# Nanobody edits against a cupin domain protein

The target was a cupin domain protein from Candidatus Methanofastidiosa.

Target sequence: MPFKNLKDIEEKVIYPGYKAKFIHSENITLAHWTIEEGSSFPEHFHENEQILSVLEGKLELRIGDKTKILKQGEAAIIPPYIAHSGKAIKKTNAIDVFYPLRRDYF

Starting nanobody, numbered sequentially along the chain: EVQLVESGGGLVQPGGSLRLSCVGSGRFLGIRGQGWYRQAPGQEPEFLARISASGRTDYADSVKGRFTISRDLAKSTVYLQMDYLKPEDTAVYYCNAEGIFEPSDAWGQGTQVTVSS

The two are predicted to dock like this:
Amino acid sequence: MPFKNLKDIEEKVIYPGYKAKFIHSENITLAHWTIEEGSSFPEHFHENEQILSVLEGKLELRIGDKTKILKQGEAAIIPPYIAHSGKAIKKTNAIDVFYPLRRDYF
Amino acid sequence: EVQLVESGGGLVQPGGSLRLSCVGSGRFLGIRGQGWYRQAPGQEPEFLARISASGRTDYADSVKGRFTISRDLAKSTVYLQMDYLKPEDTAVYYCNAEGIFEPSDAWGQGTQVTVSS
Repeated sequence: MPFKNLKDIEEKVIYPGYKAKFIHSENITLAHWTIEEGSSFPEHFHENEQILSVLEGKLELRIGDKTKILKQGEAAIIPPYIAHSGKAIKKTNAIDVFYPLRRDYF
Repeated sequence: EVQLVESGGGLVQPGGSLRLSCVGSGRFLGIRGQGWYRQAPGQEPEFLARISASGRTDYADSVKGRFTISRDLAKSTVYLQMDYLKPEDTAVYYCNAEGIFEPSDAWGQGTQVTVSS
């Protein structure tokens, strides 16, 4: 079924304070994040290229040597294998897009 | 699931060198760091070296200056260069990868290093 409704998708806790609903296509994973205020995501890397777009709130992202607090309407591109970490300054809703798909989230 | 395979162990004379490799396969899920440990018979595992996600290195005092951790991320490979080897370095050497998700760590099955005359 090509049409999806987020209300029908199970929310998963990925890391304390980081919850997401996932949509997987053949090649791409899209994540709808709900991130609690003050929650940090540890510095890590993965093979997937990632685009993170903030829909609401404030999310501090460190990508390599660069750091920025992203707010509504701002986005970041995280290249494959680049170390990154995050901290929600305020409760944040964001979308992540990954290529190739993140089977680890299934 | 991540699988790790060590190689490069063997028999070497004191003062010699070996380079260990740790090749990962499967999907690497959010890696926070990678490292090397060793275990001699009847002893607890000993931390040797760690490389963080950003590439910062840490070493145990017992190997500082003799061992070097490095990696080639495109080949999914972590290395341990071991120089000036001593009989006390005889052990099974293990690599690991620290993940974000549970179970958080992956371990290899080990490679034997023997330092003797």

All structures and binding effects below were computed, and experiments might show otherwise.

## Round 1

Leu29Tyr + Ile100Leu raised predicted affinity, and both edits entered the incumbent. In CDR1, Leu29 had packed only against target Asp104. The larger tyrosine also reached Asn48, Arg102 and Arg103, with a backbone hydrogen bond to Arg102. In CDR3, Leu100 kept target Phe41 and His44 but lost Tyr15 and Pro42. Binder Phe28 gained backbone hydrogen bonds to target Glu47, so a better-seated CDR1 may explain the gain.

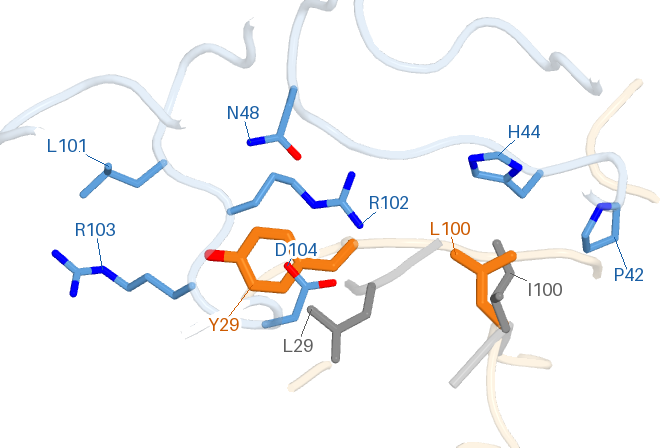
Leu29Tyr + Ile100Leu near target His44, Arg102 and Asp104, with old side chains gray, new ones orange and target residues blue. Dashes in these pictures mark polar contacts in a single prediction; some don't hold up in repeat predictions, and the text doesn't count them.

## Round 2

Gly26Leu + Ile31Leu was predicted to weaken binding greatly. Position 26 still only grazed target Glu47, and Leu31 preserved isoleucine's packing and backbone hydrogen bond with target Phe45. However, binder Phe28 lost its bonds to Glu47, suggesting that CDR1 had shifted.

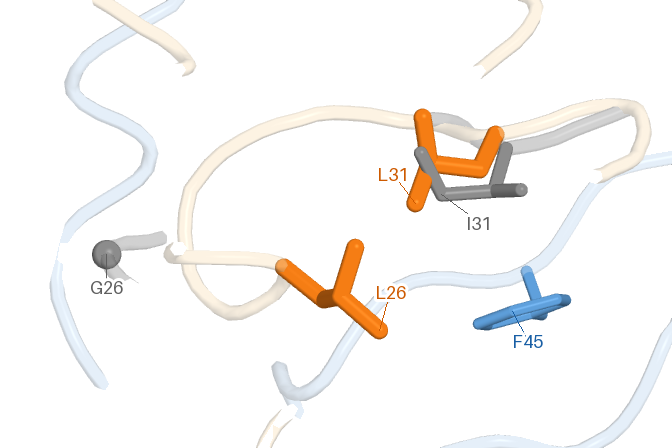
Gly26Leu + Ile31Leu with target Phe45.

## Round 3

With Tyr29Phe + Gly30Ile + Asp105Glu, predicted affinity fell sharply. No reliable binding mode emerged, leaving the cause unresolved. Binder Gly30 had lain close to target His44, Phe45 and His46, where a branched side chain might crowd the loop; binder Asp105 had made no stable contact.

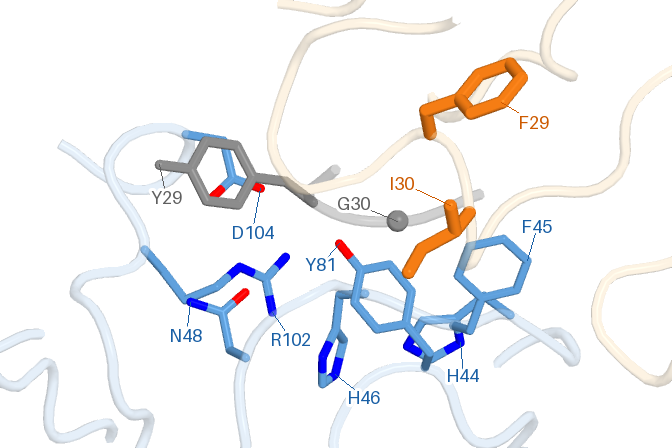
Tyr29Phe + Gly30Ile overlaid on the earlier pose, near target His44, Phe45 and Arg102.

## Round 4

The predicted effect of Tyr29Leu + Phe101Pro + Asp105Glu was strongly negative, and the nanobody could not be placed with confidence. Leu29 had been accommodated in the starting design, casting some suspicion on the CDR3 edits. Proline replaced a ring that had packed against target Ile14 and may have constrained the loop.

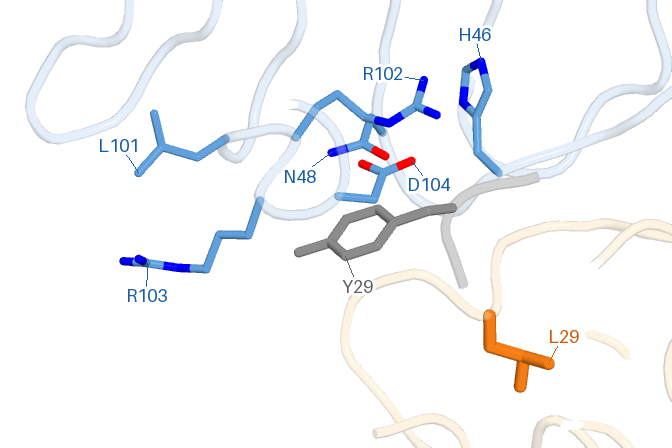
Tyr29Leu overlaid on the earlier pose, near target Asn48, Arg102 and Asp104.

## Round 5

Phe28Tyr + Ile31Asn lowered predicted affinity steeply and left the pose uncertain. Both original residues had bonded to the target's backbone, Phe28 at Glu47 and Ile31 at Phe45. Polar asparagine was plausibly a poor substitute for isoleucine's hydrophobic packing against Phe45.

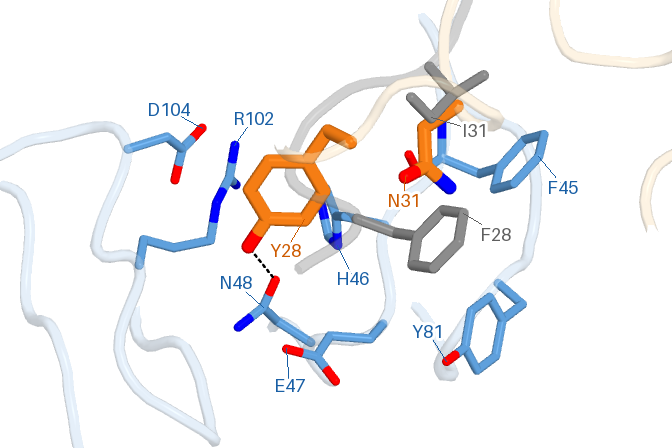
Phe28Tyr + Ile31Asn near target Phe45, Glu47 and Tyr81.

## Round 6

Phe28Leu + Gly30Val + Ala53Ser was predicted to weaken binding substantially. Val30 packed against target His44, and Ser53 in CDR2 hydrogen-bonded to target Glu43. Leu28, however, lost phenylalanine's hold on target Glu47 and Tyr81, and binder Arg27 lost its Glu47 salt bridge. These losses apparently outweighed the additions.

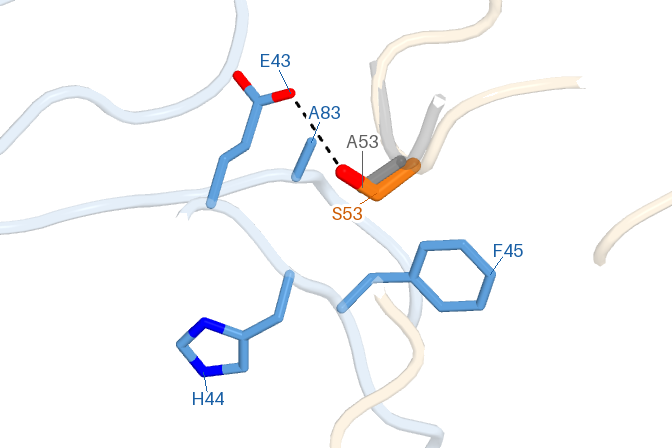
Ala53Ser beside target Glu43, His44 and Phe45.

## Round 7

Predicted affinity dropped markedly with Ile31Ser + Ser54Tyr, and no dependable complex was obtained. Serine offered little hydrophobic surface for target Phe45, while tyrosine replaced a small CDR2 residue that had hydrogen-bonded to target Glu43. Either edit could have been responsible.

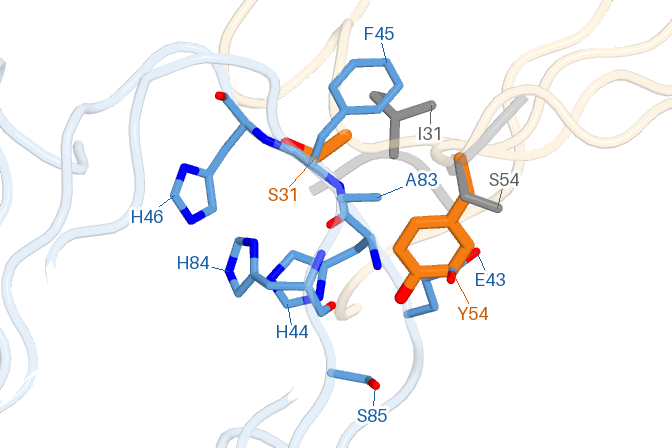
Ile31Ser + Ser54Tyr overlaid on the earlier pose, near target Glu43 and Phe45.

## Round 8

Phe28Leu + Ile31Val had a negative predicted effect. Val31, branched like isoleucine, retained the packing and backbone bond with target Phe45. Leu28 stayed paired with the backbone of target Glu47 but lost another hydrogen bond to that residue and the packing on Tyr81, which binder Leu73 now touched. Smaller side chains may have filled this patch less well.

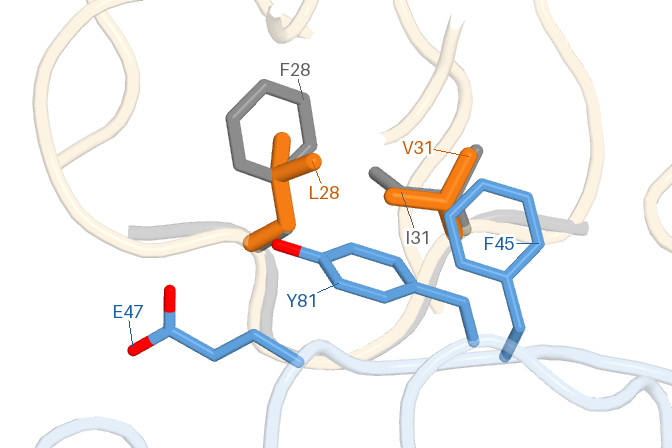
Phe28Leu + Ile31Val near target Phe45, Glu47 and Tyr81.

## Round 9

For Arg32Leu + Ser52Arg, predicted affinity fell heavily. Leu32 only brushed target Pro42, against which arginine had packed, and Arg52 found no stable partner despite the nearby target Glu43. Binder Ser54 lost its hydrogen bonds to Glu43, and extra CDR3 packing apparently did not compensate.

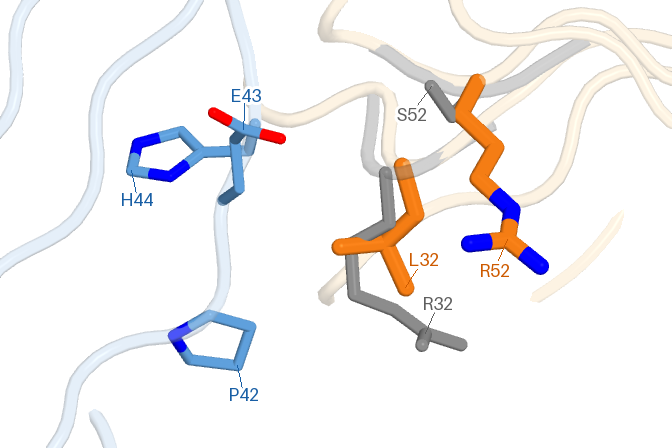
Arg32Leu + Ser52Arg near target Pro42, Glu43 and His44.

## Round 10

Phe28Tyr + Ser52Ile + Ser54Gly was predicted to weaken binding. Tyr28 reproduced phenylalanine's contacts with target Glu47 and Tyr81, and position 52 remained marginal. Gly54 kept a backbone hydrogen bond to target Glu43 but lacked the one from serine's hydroxyl, a possible source of the decline.

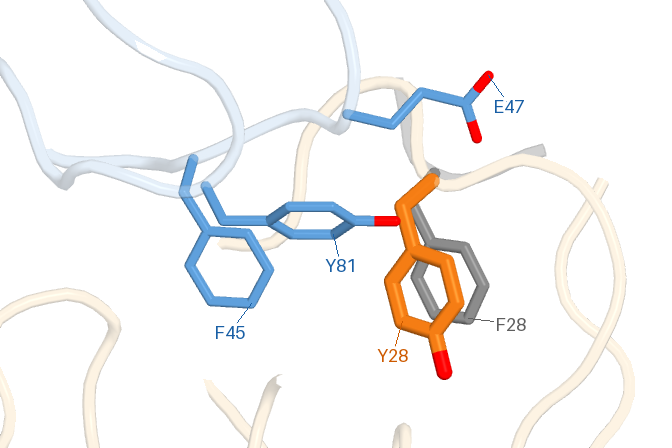
Phe28Tyr beside target Phe45, Glu47 and Tyr81.

## Round 11

A large fall in predicted affinity followed Gly30Asp + Arg32His + Leu100Thr. Asp30 made little contact, and His32 exchanged packing on target Pro42 for a hydrogen bond to the Glu43 backbone. Thr100 touched target Tyr15 and Pro42 instead of Phe41 and His44, whose rings may suit leucine better. Binder Arg27 also lost its salt bridge.

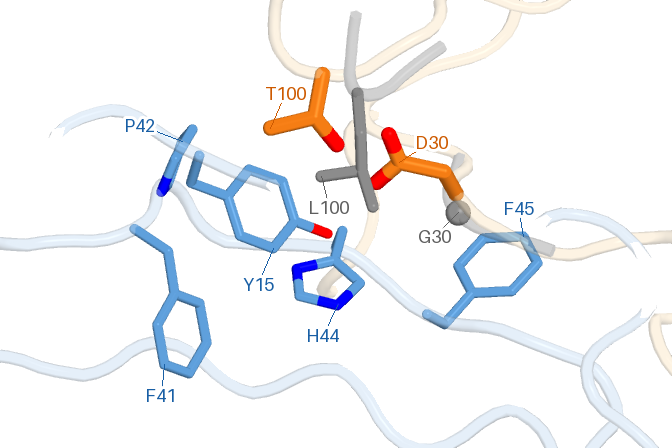
Gly30Asp + Leu100Thr near target Tyr15, Phe41, Pro42 and His44.

## Round 12

Arg27Gly + Ser54Arg + Phe101Asp was predicted to strengthen binding, and this variant became the incumbent. Where serine had reached only target Glu43, the long, cationic Arg54 formed salt bridges with Glu43 and Asp65 and hydrogen-bonded to the Gly64 backbone, despite approaching Arg62. Gly27 gave up the salt bridge to target Glu47 but removed a positive charge near Arg103. Asp101 lost the contact with target Ile14, while binder Phe28 gained packing on target Phe45. Arg54 seemed the likeliest contributor, although it was not tested alone.

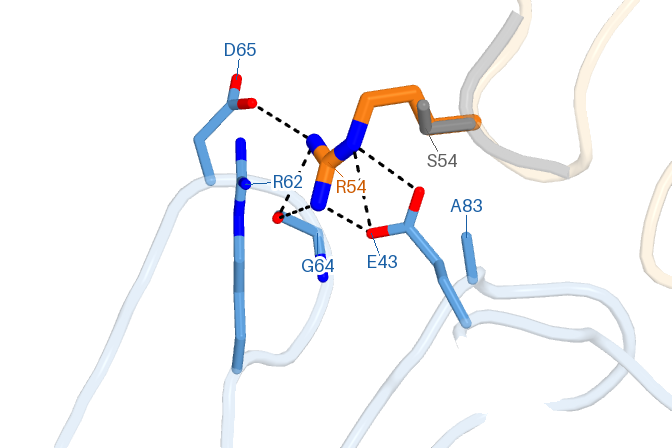
Ser54Arg among target Glu43, Arg62, Gly64 and Asp65.

## Round 13

The reversions Gly27Arg + Tyr29Leu + Arg54Ser lowered predicted affinity. Arg27 regained its salt bridge to target Glu47, but Ser54 scarcely reached Glu43 and missed Asp65. Leu29 contacted target Arg102, Asp104 and Tyr105 without tyrosine's broader packing, and binder Phe28 lost its contacts with target Phe45 and Glu47. The restored bridge apparently could not offset this.

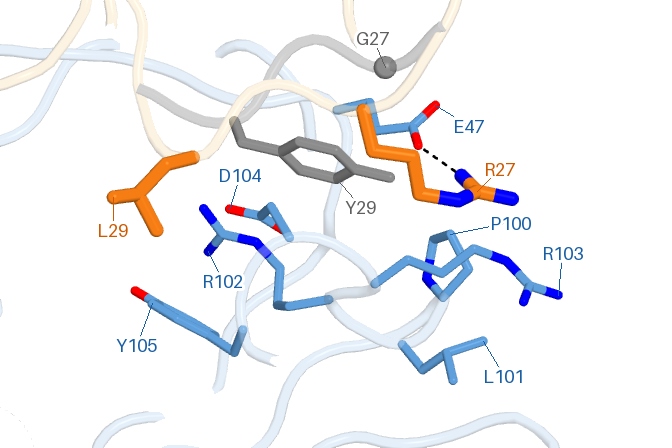
Gly27Arg + Tyr29Leu near target Glu47, Arg102, Arg103 and Asp104.

## Round 14

Gly30Leu + Ile31Leu had a strongly negative predicted effect and yielded no trustworthy pose. As in round 2, leucine at 31 accompanied a large loss, hinting that side-chain shape mattered beside target Phe45. Replacing the flexible Gly30 could also have contributed.

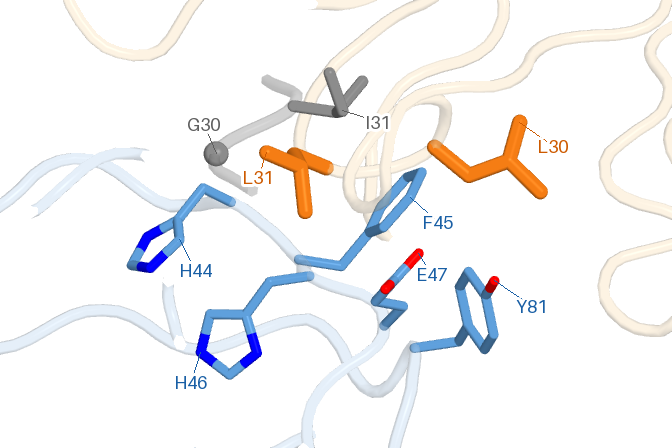
Gly30Leu + Ile31Leu overlaid on the earlier pose, near target His44, Phe45 and His46.

## Round 15

Predicted affinity fell with Gly27Phe + Arg54Asn. Phe27 took over the contacts with target Phe45 and the Glu47 backbone, while binder Phe28 shifted toward target Arg102 and Arg103. Asn54 hydrogen-bonded to target Glu43 but, being short and neutral, could not replace arginine's salt bridges, which may explain the loss.

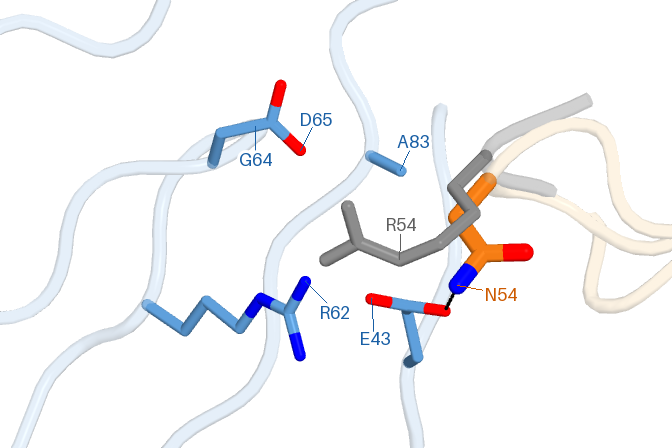
Arg54Asn near target Glu43, Gly64 and Asp65.

## Round 16

Gly30Asp + Arg32Ser + Arg54Lys was predicted to weaken binding. Asp30 gained a backbone bond to target Phe45 and a salt bridge to Arg102, but sat near the like-charged Asp104. Ser32 lost the packing on target Pro42. Lys54 retained the bridge to target Asp65 without engaging Glu43 or Gly64, suggesting that arginine's broad guanidinium group offered more than charge.

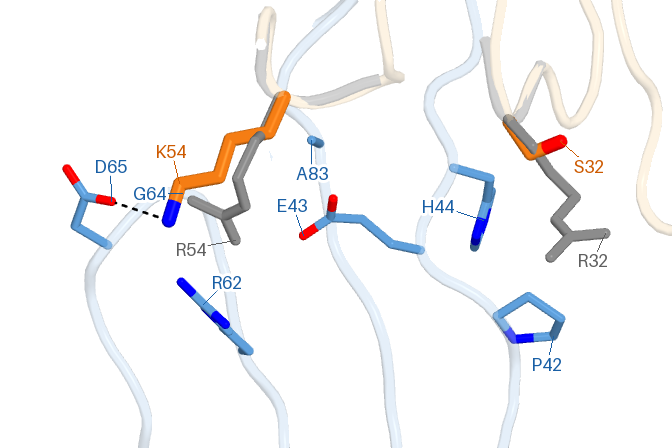
Arg32Ser + Arg54Lys near target Pro42, Glu43 and Asp65.

## Round 17

With Gly27Arg + Tyr29Phe + Arg54Ser, predicted affinity fell sharply and the binding mode became uncertain. This variant differed from round 13 only at position 29, so phenylalanine fared worse than leucine in this background. An aromatic ring alone was apparently insufficient for the polar patch around target Asn48 and Arg102.

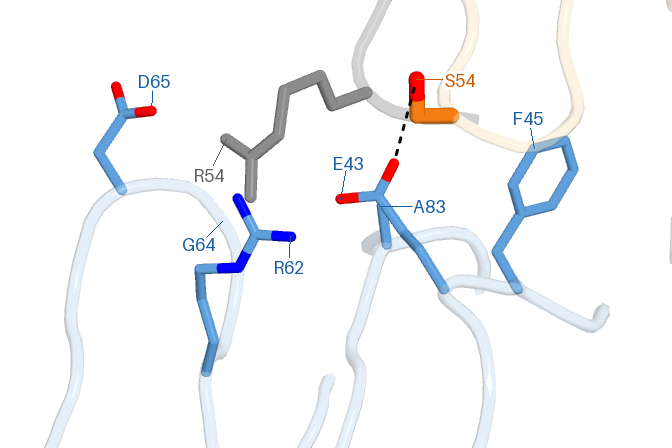
Arg54Ser near target Glu43, Arg62 and Asp65.

## Round 18

The predicted effect of Tyr29Glu + Arg54Met + Leu100Tyr was severely negative, with no credible pose to explain it. Glu29 introduced a negative charge where tyrosine had touched target Glu47 and Asp104, Met54 could not form salt bridges, and Tyr100 added bulk beside target Phe41. Any of these might have contributed.

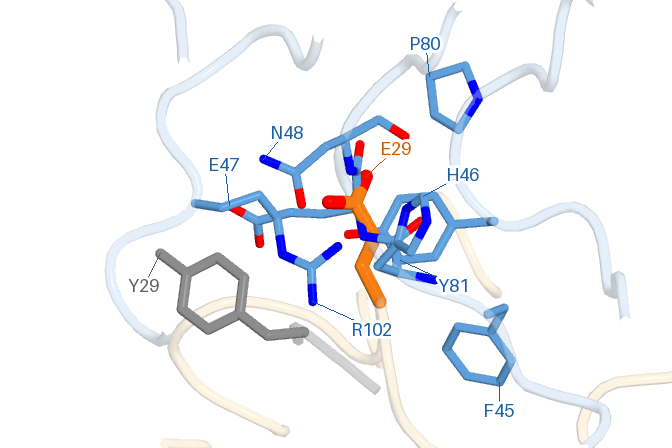
Tyr29Glu overlaid on the earlier pose, near target Glu47, Asn48 and Arg102.

## Final design and target preferences

The round 12 variant was the best overall. It carried Arg27Gly + Leu29Tyr + Ser54Arg + Ile100Leu + Phe101Asp and had a confidently modelled interface, with higher predicted affinity than the starting nanobody.

Final sequence: EVQLVESGGGLVQPGGSLRLSCVGSGGFYGIRGQGWYRQAPGQEPEFLARISARGRTDYADSVKGRFTISRDLAKSTVYLQMDYLKPEDTAVYYCNAEGLDEPSDAWGQGTQVTVSS

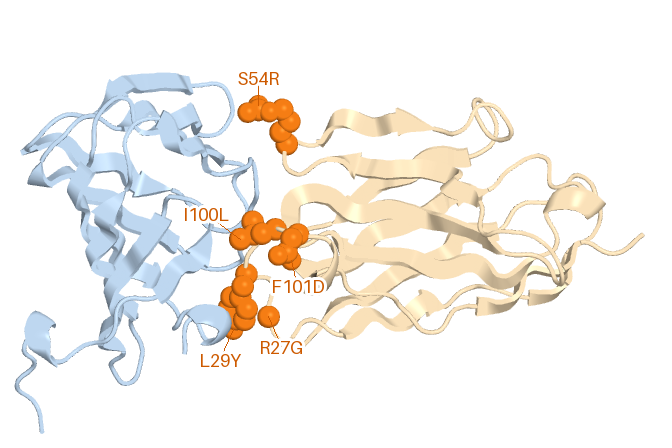
The final complex, with the target pale blue, the binder pale orange and side chains that differ from the start as orange spheres.

The predictions favored a CDR1 that followed the target's loop, with Phe28 and Ile31 pairing with the backbone of target Glu47 and Phe45 and packing against Phe45. They also favored tyrosine at binder position 29, spanning target Asn48 and Arg102 to Asp104, and arginine at 54, bridging target Glu43 and Asp65. Further packing came from binder Arg32 on target Pro42, Ala53 on Glu43 and His44, framework Leu73 on Phe45 and Tyr81, and the aliphatic Leu100 on Tyr15, Phe41 and His44.

Because edits always came in combination, most single-position preferences remained inferences. With that caveat, the predictions argued against replacing binder Gly30, Ile31 or Arg32, shrinking Phe28, using phenylalanine at 29, or shortening or neutralizing Arg54. The binder's salt bridge from position 27 and its packing from position 101 both appeared dispensable.